# Nanobody mutations against a DUF6894 family protein

The target was a DUF6894 family protein from Mesorhizobium sp. ES1-1.

Target sequence: MARYYFDYFDSEDVPIPDTDGADLPSFHAAKNEAVKALSGLAGDIRLNGRHRVLQFTIRDDGGRELCLVSLQLEVQPL

Starting nanobody (VHH), numbered sequentially rather than by an antibody scheme: QVQLAESGGGLVQAGGSLRLSCAASGRPLKPITMGWFRQAPGKERDFVAGILGVLSIKYYADSVKGRFTITRDNYKNTLYLQMDSLKPEDTAVYYCKGKYTDEELDEEIDVWGQGTLVTVSS

The predicted pose of the binder on its target:
Amino acid sequence: MARYYFDYFDSEDVPIPDTDGADLPSFHAAKNEAVKALSGLAGDIRLNGRHRVLQFTIRDDGGRELCLVSLQLEVQPL
Amino acid sequence: QVQLAESGGGLVQAGGSLRLSCAASGRPLKPITMGWFRQAPGKERDFVAGILGVLSIKYYADSVKGRFTITRDNYKNTLYLQMDSLKPEDTAVYYCKGKYTDEELDEEIDVWGQGTLVTVSS
């Protein structure tokens, strides 16, 4: 078990730092939680314009940024 | 439309506790985020605490971490803020905010409550 922090970014909103964190069995589990969360959020948002980025930065208990999990939506004219 | 109503504010002495409630009413919408903000006299509205709905991850401003607890009752559509170890600098009008998906209009909307005053005396 280790504590991980999920800082949330939405290109159409203000960033939300995770100050509480969550205890998870592994870094792999933390990445999976971020992916699940982004997938759920993608269904709830409404694209305004051609581009939207939703992402979590995962930090460990020491404040080190371990990875960035990103979901990008684009509508390109053809 | 969704409406938000705060309650539970009041006068309390430093070191005391209050519990704020934010009841959602009107057309049921899916919340993306919900949270609490506060505005002290002459200051801008500051973030206090929030919940990212899909994960129920809780976020706190550094100034309240360890003293305030945000919770949500999905059955009652009510957001709570438990405020412990209150300090005079916590004196402010507290606002509830929700960001929602309106599936009929295919839009995101922000909804604010009217605010509830919290006064912490020294």

All structures and binding outcomes here come from computation, not measurement.

## Round 1: E103P and E107R

Replacing two CDR3 glutamates with proline and arginine gave a predicted loss relative to the starting design, the first baseline. The mutations stiffened the backbone at one position and reversed the charge at the other. Neither design could be placed reliably on the target, so contacts could not explain the difference.

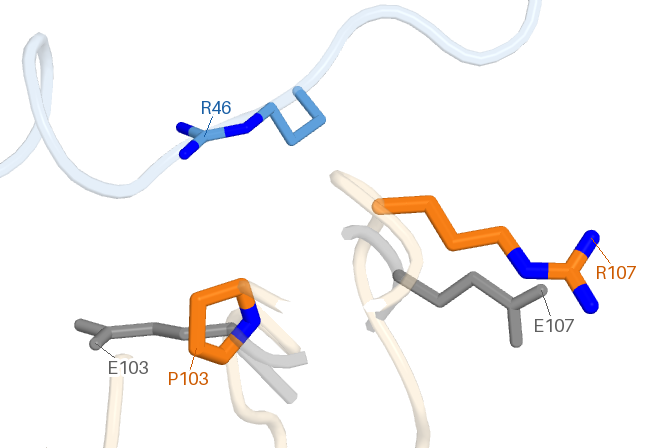
The binder's E103P and E107R near target R46, with old side chains in gray, new ones in orange and target residues in blue. These views use one predicted model apiece and draw its polar contacts as dashes; the text counts only contacts that most of the models share.

## Round 2: T101R and E107D

With T101R and E107D, both in CDR3, the nanobody ranked lower. One mutation introduced a long, positive side chain and the other shortened an acidic one. The binding position remained uncertain, leaving no structural explanation.

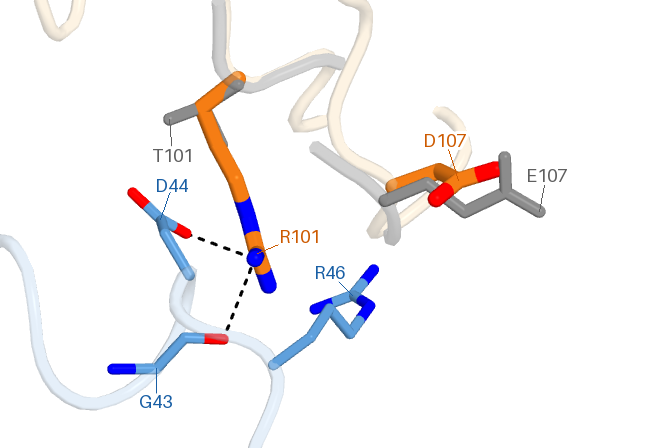
T101R and E107D near target G43, D44 and R46, with the old binder laid onto the new pose.

## Round 3: E103D and D106G

The predicted effect of E103D and D106G was negative. Together they shortened one CDR3 acid and removed another, allowing more backbone freedom. Again there were no dependable contacts to compare, and the starting design stayed in place.

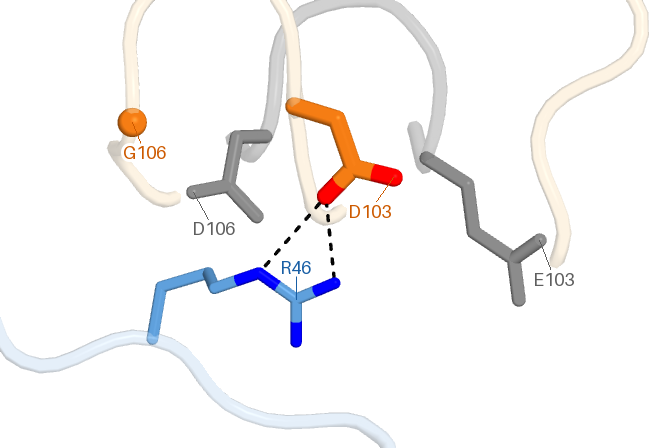
E103D and D106G near target R46.

## Round 4: Y59H

The CDR2 mutation Y59H produced a predicted gain and became the baseline. The tyrosine design had lacked a credible docking arrangement, whereas H59 rested against P17 in a target loop. Histidine keeps a flat ring that can lie against proline, and its smaller size may have suited this edge of the site.

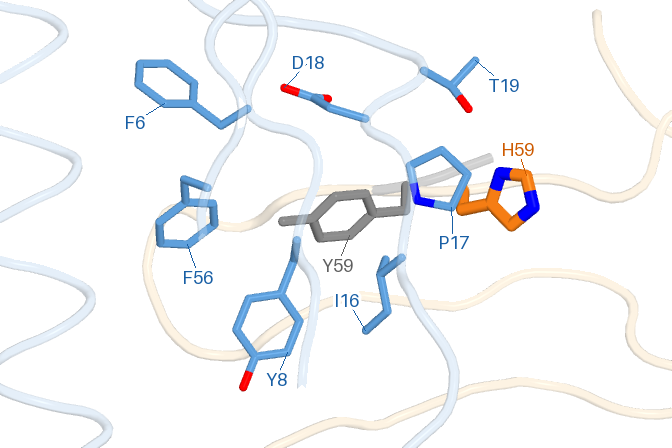
Y59H beside target I16, P17, D18 and T19.

## Round 5: I57V and E107A

The modelled interface improved with I57V in CDR2 and E107A in CDR3, and both were carried forward. I57 had touched the target's F6, D18 and F56; the smaller valine kept F6 and D18 but met I16 in place of F56. Position 107 only grazed target R46, whether as glutamate or alanine, while the binder's E103 gained a salt bridge to that arginine. Either altered CDR2 packing or a rearrangement among the CDR3 acids could have been responsible.

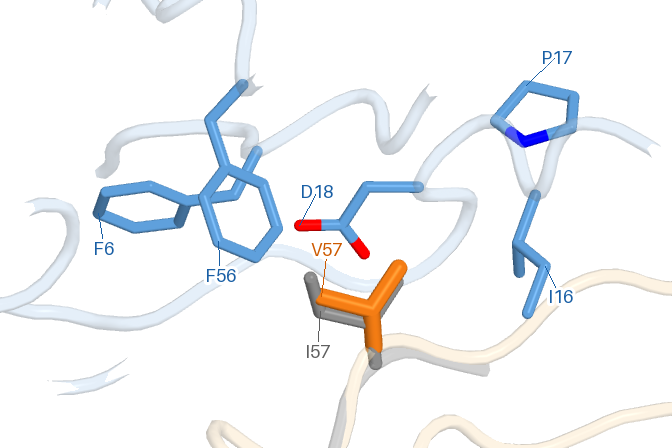
I57V among target F6, I16, P17, D18 and F56.

## Round 6: K99Q

K99Q, in CDR3, caused a large predicted loss. The lysine had formed a salt bridge with target D13, and without it the nanobody no longer had a well-defined position. Glutamine can form hydrogen bonds but carries no charge, which suggested that this acidic part of the target needed a positive partner.

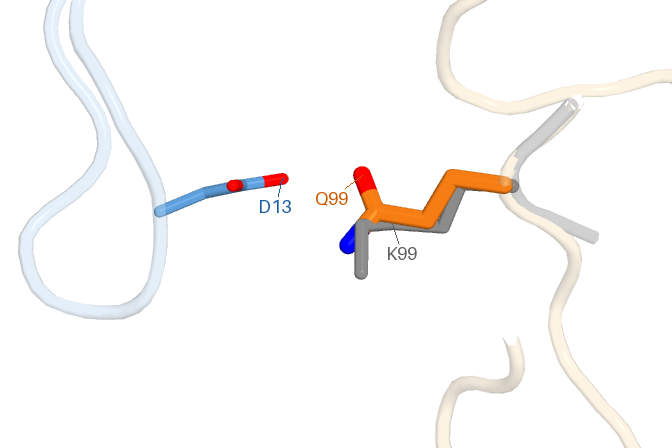
K99Q near target D13, with the variant laid onto the earlier design's pose.

## Round 7: V57A and K58T

The CDR2 double mutant V57A and K58T was a far poorer predicted binder. V57 had lain against target F6, I16 and D18. K58 had hydrogen-bonded through its backbone to target T19, while also contacting D20 and forming a salt bridge with it. The variant could not be docked with certainty. Lost nonpolar bulk and lost charge were both plausible causes, and the pair did not separate them.

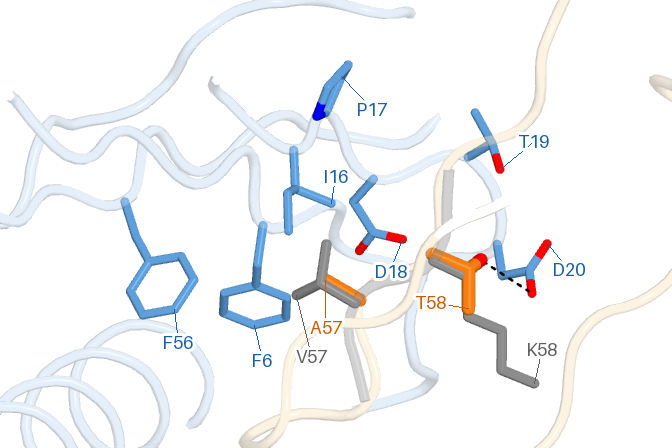
V57A and K58T near target F6, I16, D18, T19 and D20.

## Round 8: L52I

L52I in CDR2 ranked lower than the baseline. Leucine had reached the target's Y8, I16 and F56, but isoleucine reached only Y8 and F56. The binder's V54 also lost target L41, V57 lost target D18, and K58 lost its main-chain pairing with target T19. New contacts from binder I32, F47 and V54 to target L41, I16 and K36, respectively, did not make up for this. Isoleucine branches closer to the backbone, so shape apparently mattered here as well as hydrophobicity.

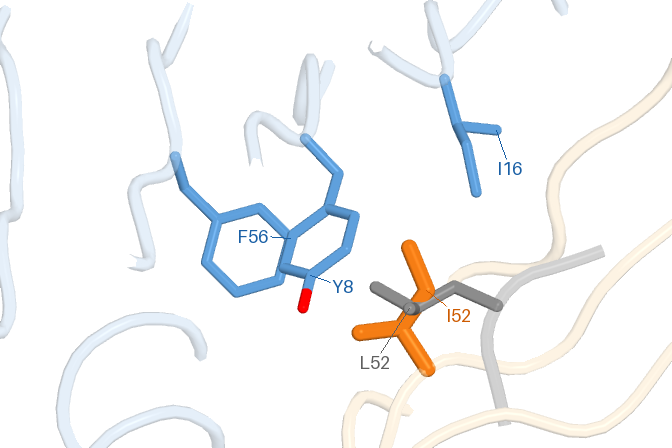
L52I beside target Y8, I16 and F56.

## Round 9: G53L and D110Y

Combining G53L in CDR2 with D110Y in CDR3 brought a large predicted gain, and this design became the baseline. Position 53 made no persistent contact with the target as either residue. D110 had made none either, but Y110 hydrogen-bonded to target D13. Elsewhere, the binder's K99 gained a salt bridge to target D10, H59 a hydrogen bond to the backbone of target P17, and Y60 a backbone hydrogen bond to target T19.

Exchanging a negative charge for a hydrogen-bond donor near an acidic patch offered a reasonable explanation. However, L53 might also have steadied CDR2, and neither mutation was tested alone.

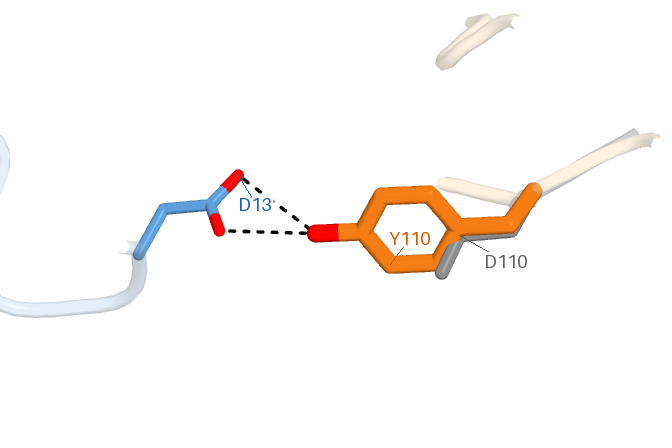
D110Y beside target D13.

## Round 10: P28T

The predicted effect of P28T in CDR1 was essentially neutral, and the baseline kept its proline. Neither side chain engaged the target consistently, in keeping with a position outside the interface.

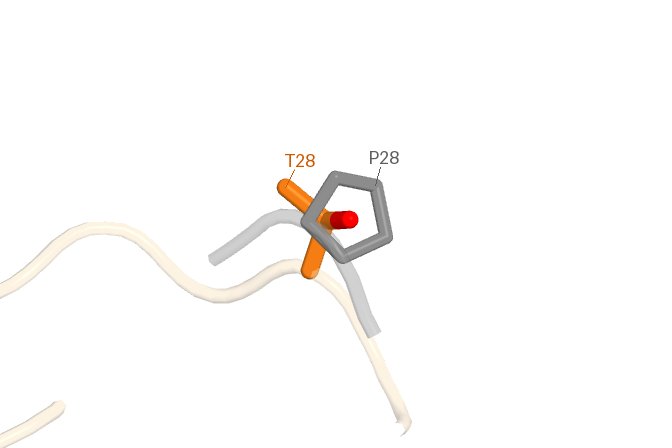
P28T, with no target residue close enough to be drawn.

## Round 11: E108D

Shortening a CDR3 acid through E108D made the modelled interface deteriorate sharply. Glutamate had rested against target I45, hydrogen-bonded to the backbone of target R46 and formed a salt bridge with target R52. Aspartate retained only the salt bridge. The binder's I32 also lost contact with target D44, and H59 lost its hydrogen bonds to target P17 and T19. Charge alone was therefore insufficient, and glutamate's extra methylene probably gave it the reach to serve several partners.

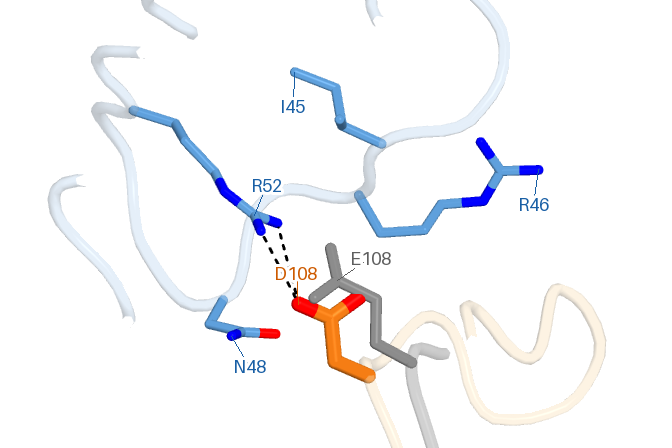
E108D among target I45, R46, N48 and R52.

## Round 12: L52Q and T101Q

Glutamines at both positions, L52Q in CDR2 and T101Q in CDR3, led to a large predicted loss. L52 had sat against target Y8, I16 and F56, while T101 had touched target D44 and R46 and hydrogen-bonded to the D44 backbone. No reliable binding arrangement survived. A polar amide would be expected to suit leucine's hydrophobic surroundings poorly, although the longer side chain at 101 could also have interfered.

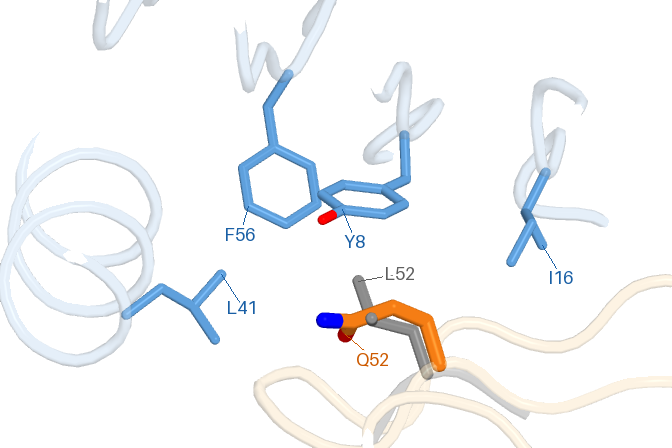
L52Q near target Y8, I16, L41 and F56.

## Round 13: I32N and T101N

The variant carrying I32N in CDR1 and T101N in CDR3 ranked far lower. I32 had leaned on target D44, whereas asparagine only brushed D44 and L41. N101 preserved threonine's contact and backbone hydrogen bond with target D44, and hydrogen-bonded to target R46. Meanwhile, the binder's H59 and E108 lost their hydrogen bonds to the backbone of target P17 and R46, respectively. Weaker packing at 32 or a changed fit at 101 may have unsettled the wider interface.

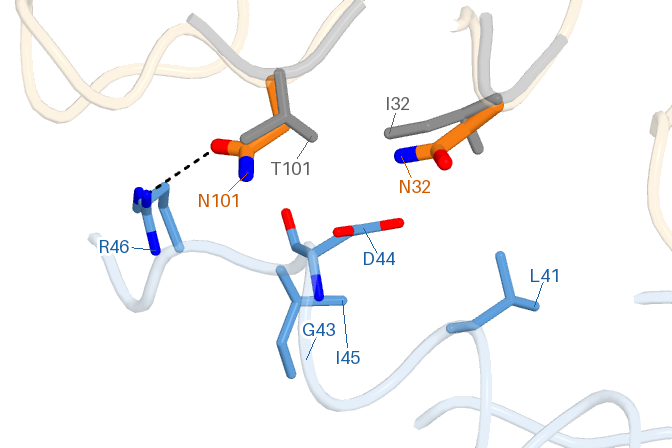
I32N and T101N near target L41, D44, I45 and R46.

## Round 14: H59L and Y110R

The predicted effect of H59L in CDR2 with Y110R in CDR3 was strongly negative. Leucine touched target I16 and P17 but could not reproduce histidine's hydrogen bonds to the P17 backbone and T19. Arginine replaced tyrosine's hydrogen bond to target D13 with a salt bridge. The lost bonds at 59 were a likely cost, but arginine's own effect remained unknown, and a new ion pair did not guarantee a better design.

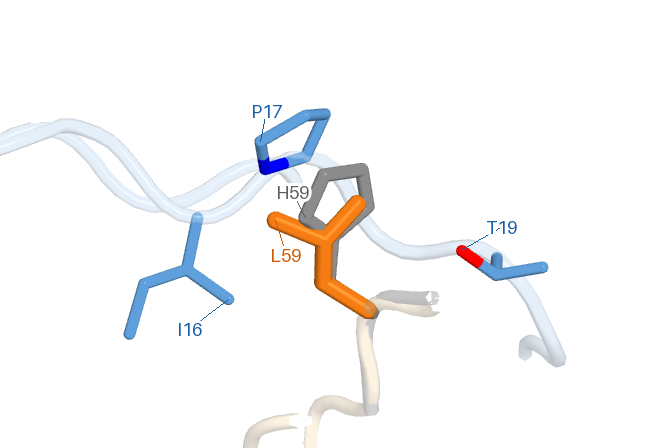
H59L beside target I16, P17 and T19.

## Round 15: V54N and H59F

Two CDR2 mutations, V54N and H59F, yielded a much poorer predicted binder. V54 had nestled against A37 and L41 on the target's helical surface, and H59 had made its polar contacts with target P17 and T19. The variant's placement was uncertain. Asparagine brought polarity to a nonpolar patch and phenylalanine offered a ring without hydrogen-bonding atoms, so either could have contributed.

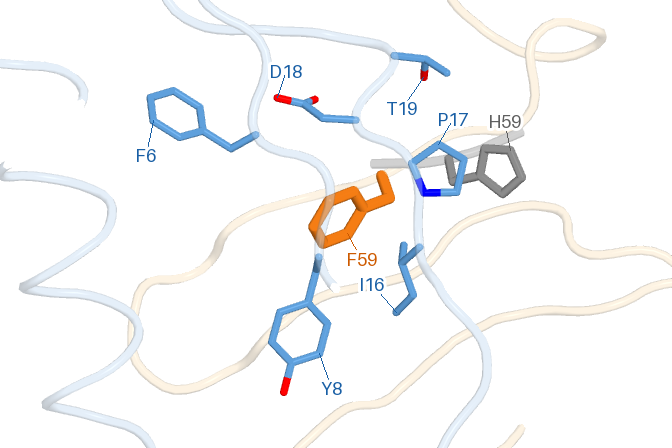
H59F near target I16, P17, D18 and T19.

## Round 16: V57I and H59Y

Restoring the original CDR2 residues with V57I and H59Y gave a predicted loss. In this baseline V57 touched only target D18, and isoleucine added F6 and F56. Tyrosine lay against target I16 and P17 but lacked histidine's hydrogen bonds, and the binder's K58 lost contact with target D20. The result agreed with the preference for histidine in round 4, and suggested that extra nonpolar contact did not replace well-placed polar bonds.

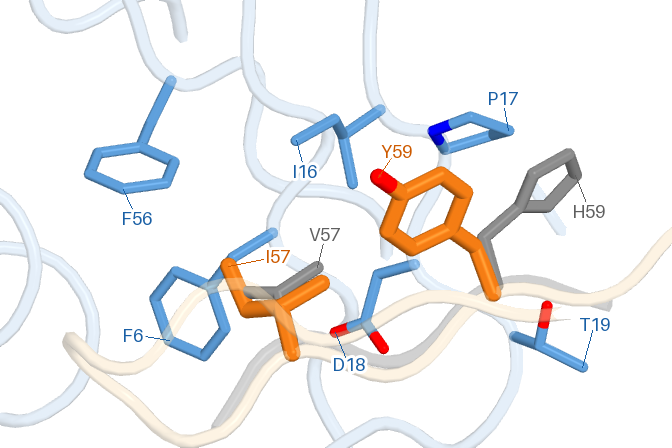
V57I and H59Y among target F6, I16, P17, D18, T19 and F56.

## Round 17: V57P and K58Y

The modelled interface deteriorated greatly with V57P and K58Y in CDR2. Proline kept valine's contact with target D18 and added I16, which the binder's T33 now also touched. Y58 retained lysine's backbone bonds to target T19 and its contact with D20. The damage appeared next door, where H59 lost its hydrogen bonds to target P17 and T19, and Y60 lost its bond to T19. Proline's constrained backbone or tyrosine's bulk may have pushed this stretch out of alignment.

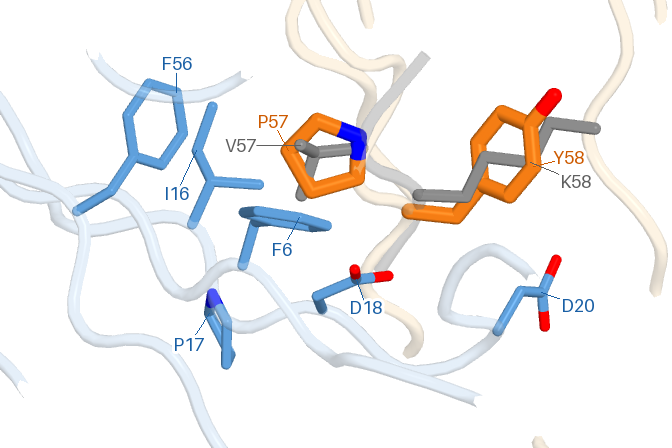
V57P and K58Y near target I16, P17, D18 and D20.

## The final design

The best design was the baseline from round 9, carrying G53L, I57V, Y59H, E107A and D110Y. It was a far better predicted binder than the start and had a confidently modelled interface.

Final sequence: QVQLAESGGGLVQAGGSLRLSCAASGRPLKPITMGWFRQAPGKERDFVAGILLVLSVKHYADSVKGRFTITRDNYKNTLYLQMDSLKPEDTAVYYCKGKYTDEELDAEIYVWGQGTLVTVSS

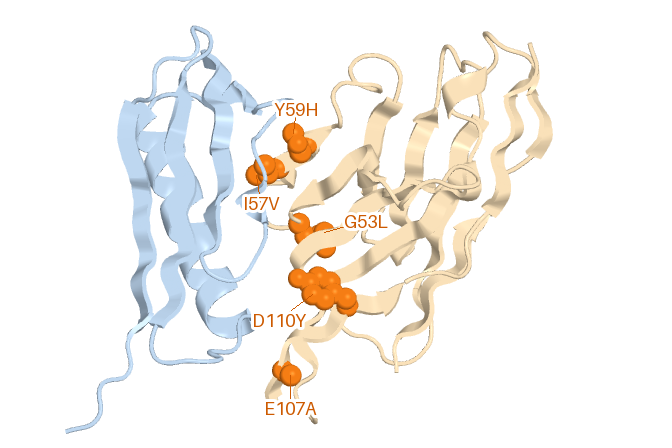
The final complex, with the target in pale blue, the binder in pale orange and side chains that differ from the start as orange spheres.

## What the predictions favored

The predictions favored nonpolar CDR2 side chains over the target's hydrophobic surface. The binder's L52 covered target Y8, I16 and F56, and even isoleucine was a poorer fit. V54 and L55 lay against the target's helical surface around A37, with L55 also reaching F6 and F56. Along the target loop from P17 to D20, the preferred binder stretch comprised a compact V57, backbone hydrogen bonds from K58 and Y60, and a small, hydrogen-bonding ring at H59.

In CDR3, the predictions favored complementary charge with sufficient reach. The binder's positive K99 faced target D10 and D13, with Y110 hydrogen-bonding to D13. Its acidic D106 and E108 paired with target R46 and R52, respectively, while T101 and CDR1's I32 fitted against target D44.

The clearest changes to avoid were neutralizing K99, shortening E108 and shifting the branch point of L52. Paired mutations also argued, less decisively, against polar replacements at 32, 52 and 54, and against changes that broke the hydrogen bonds of H59.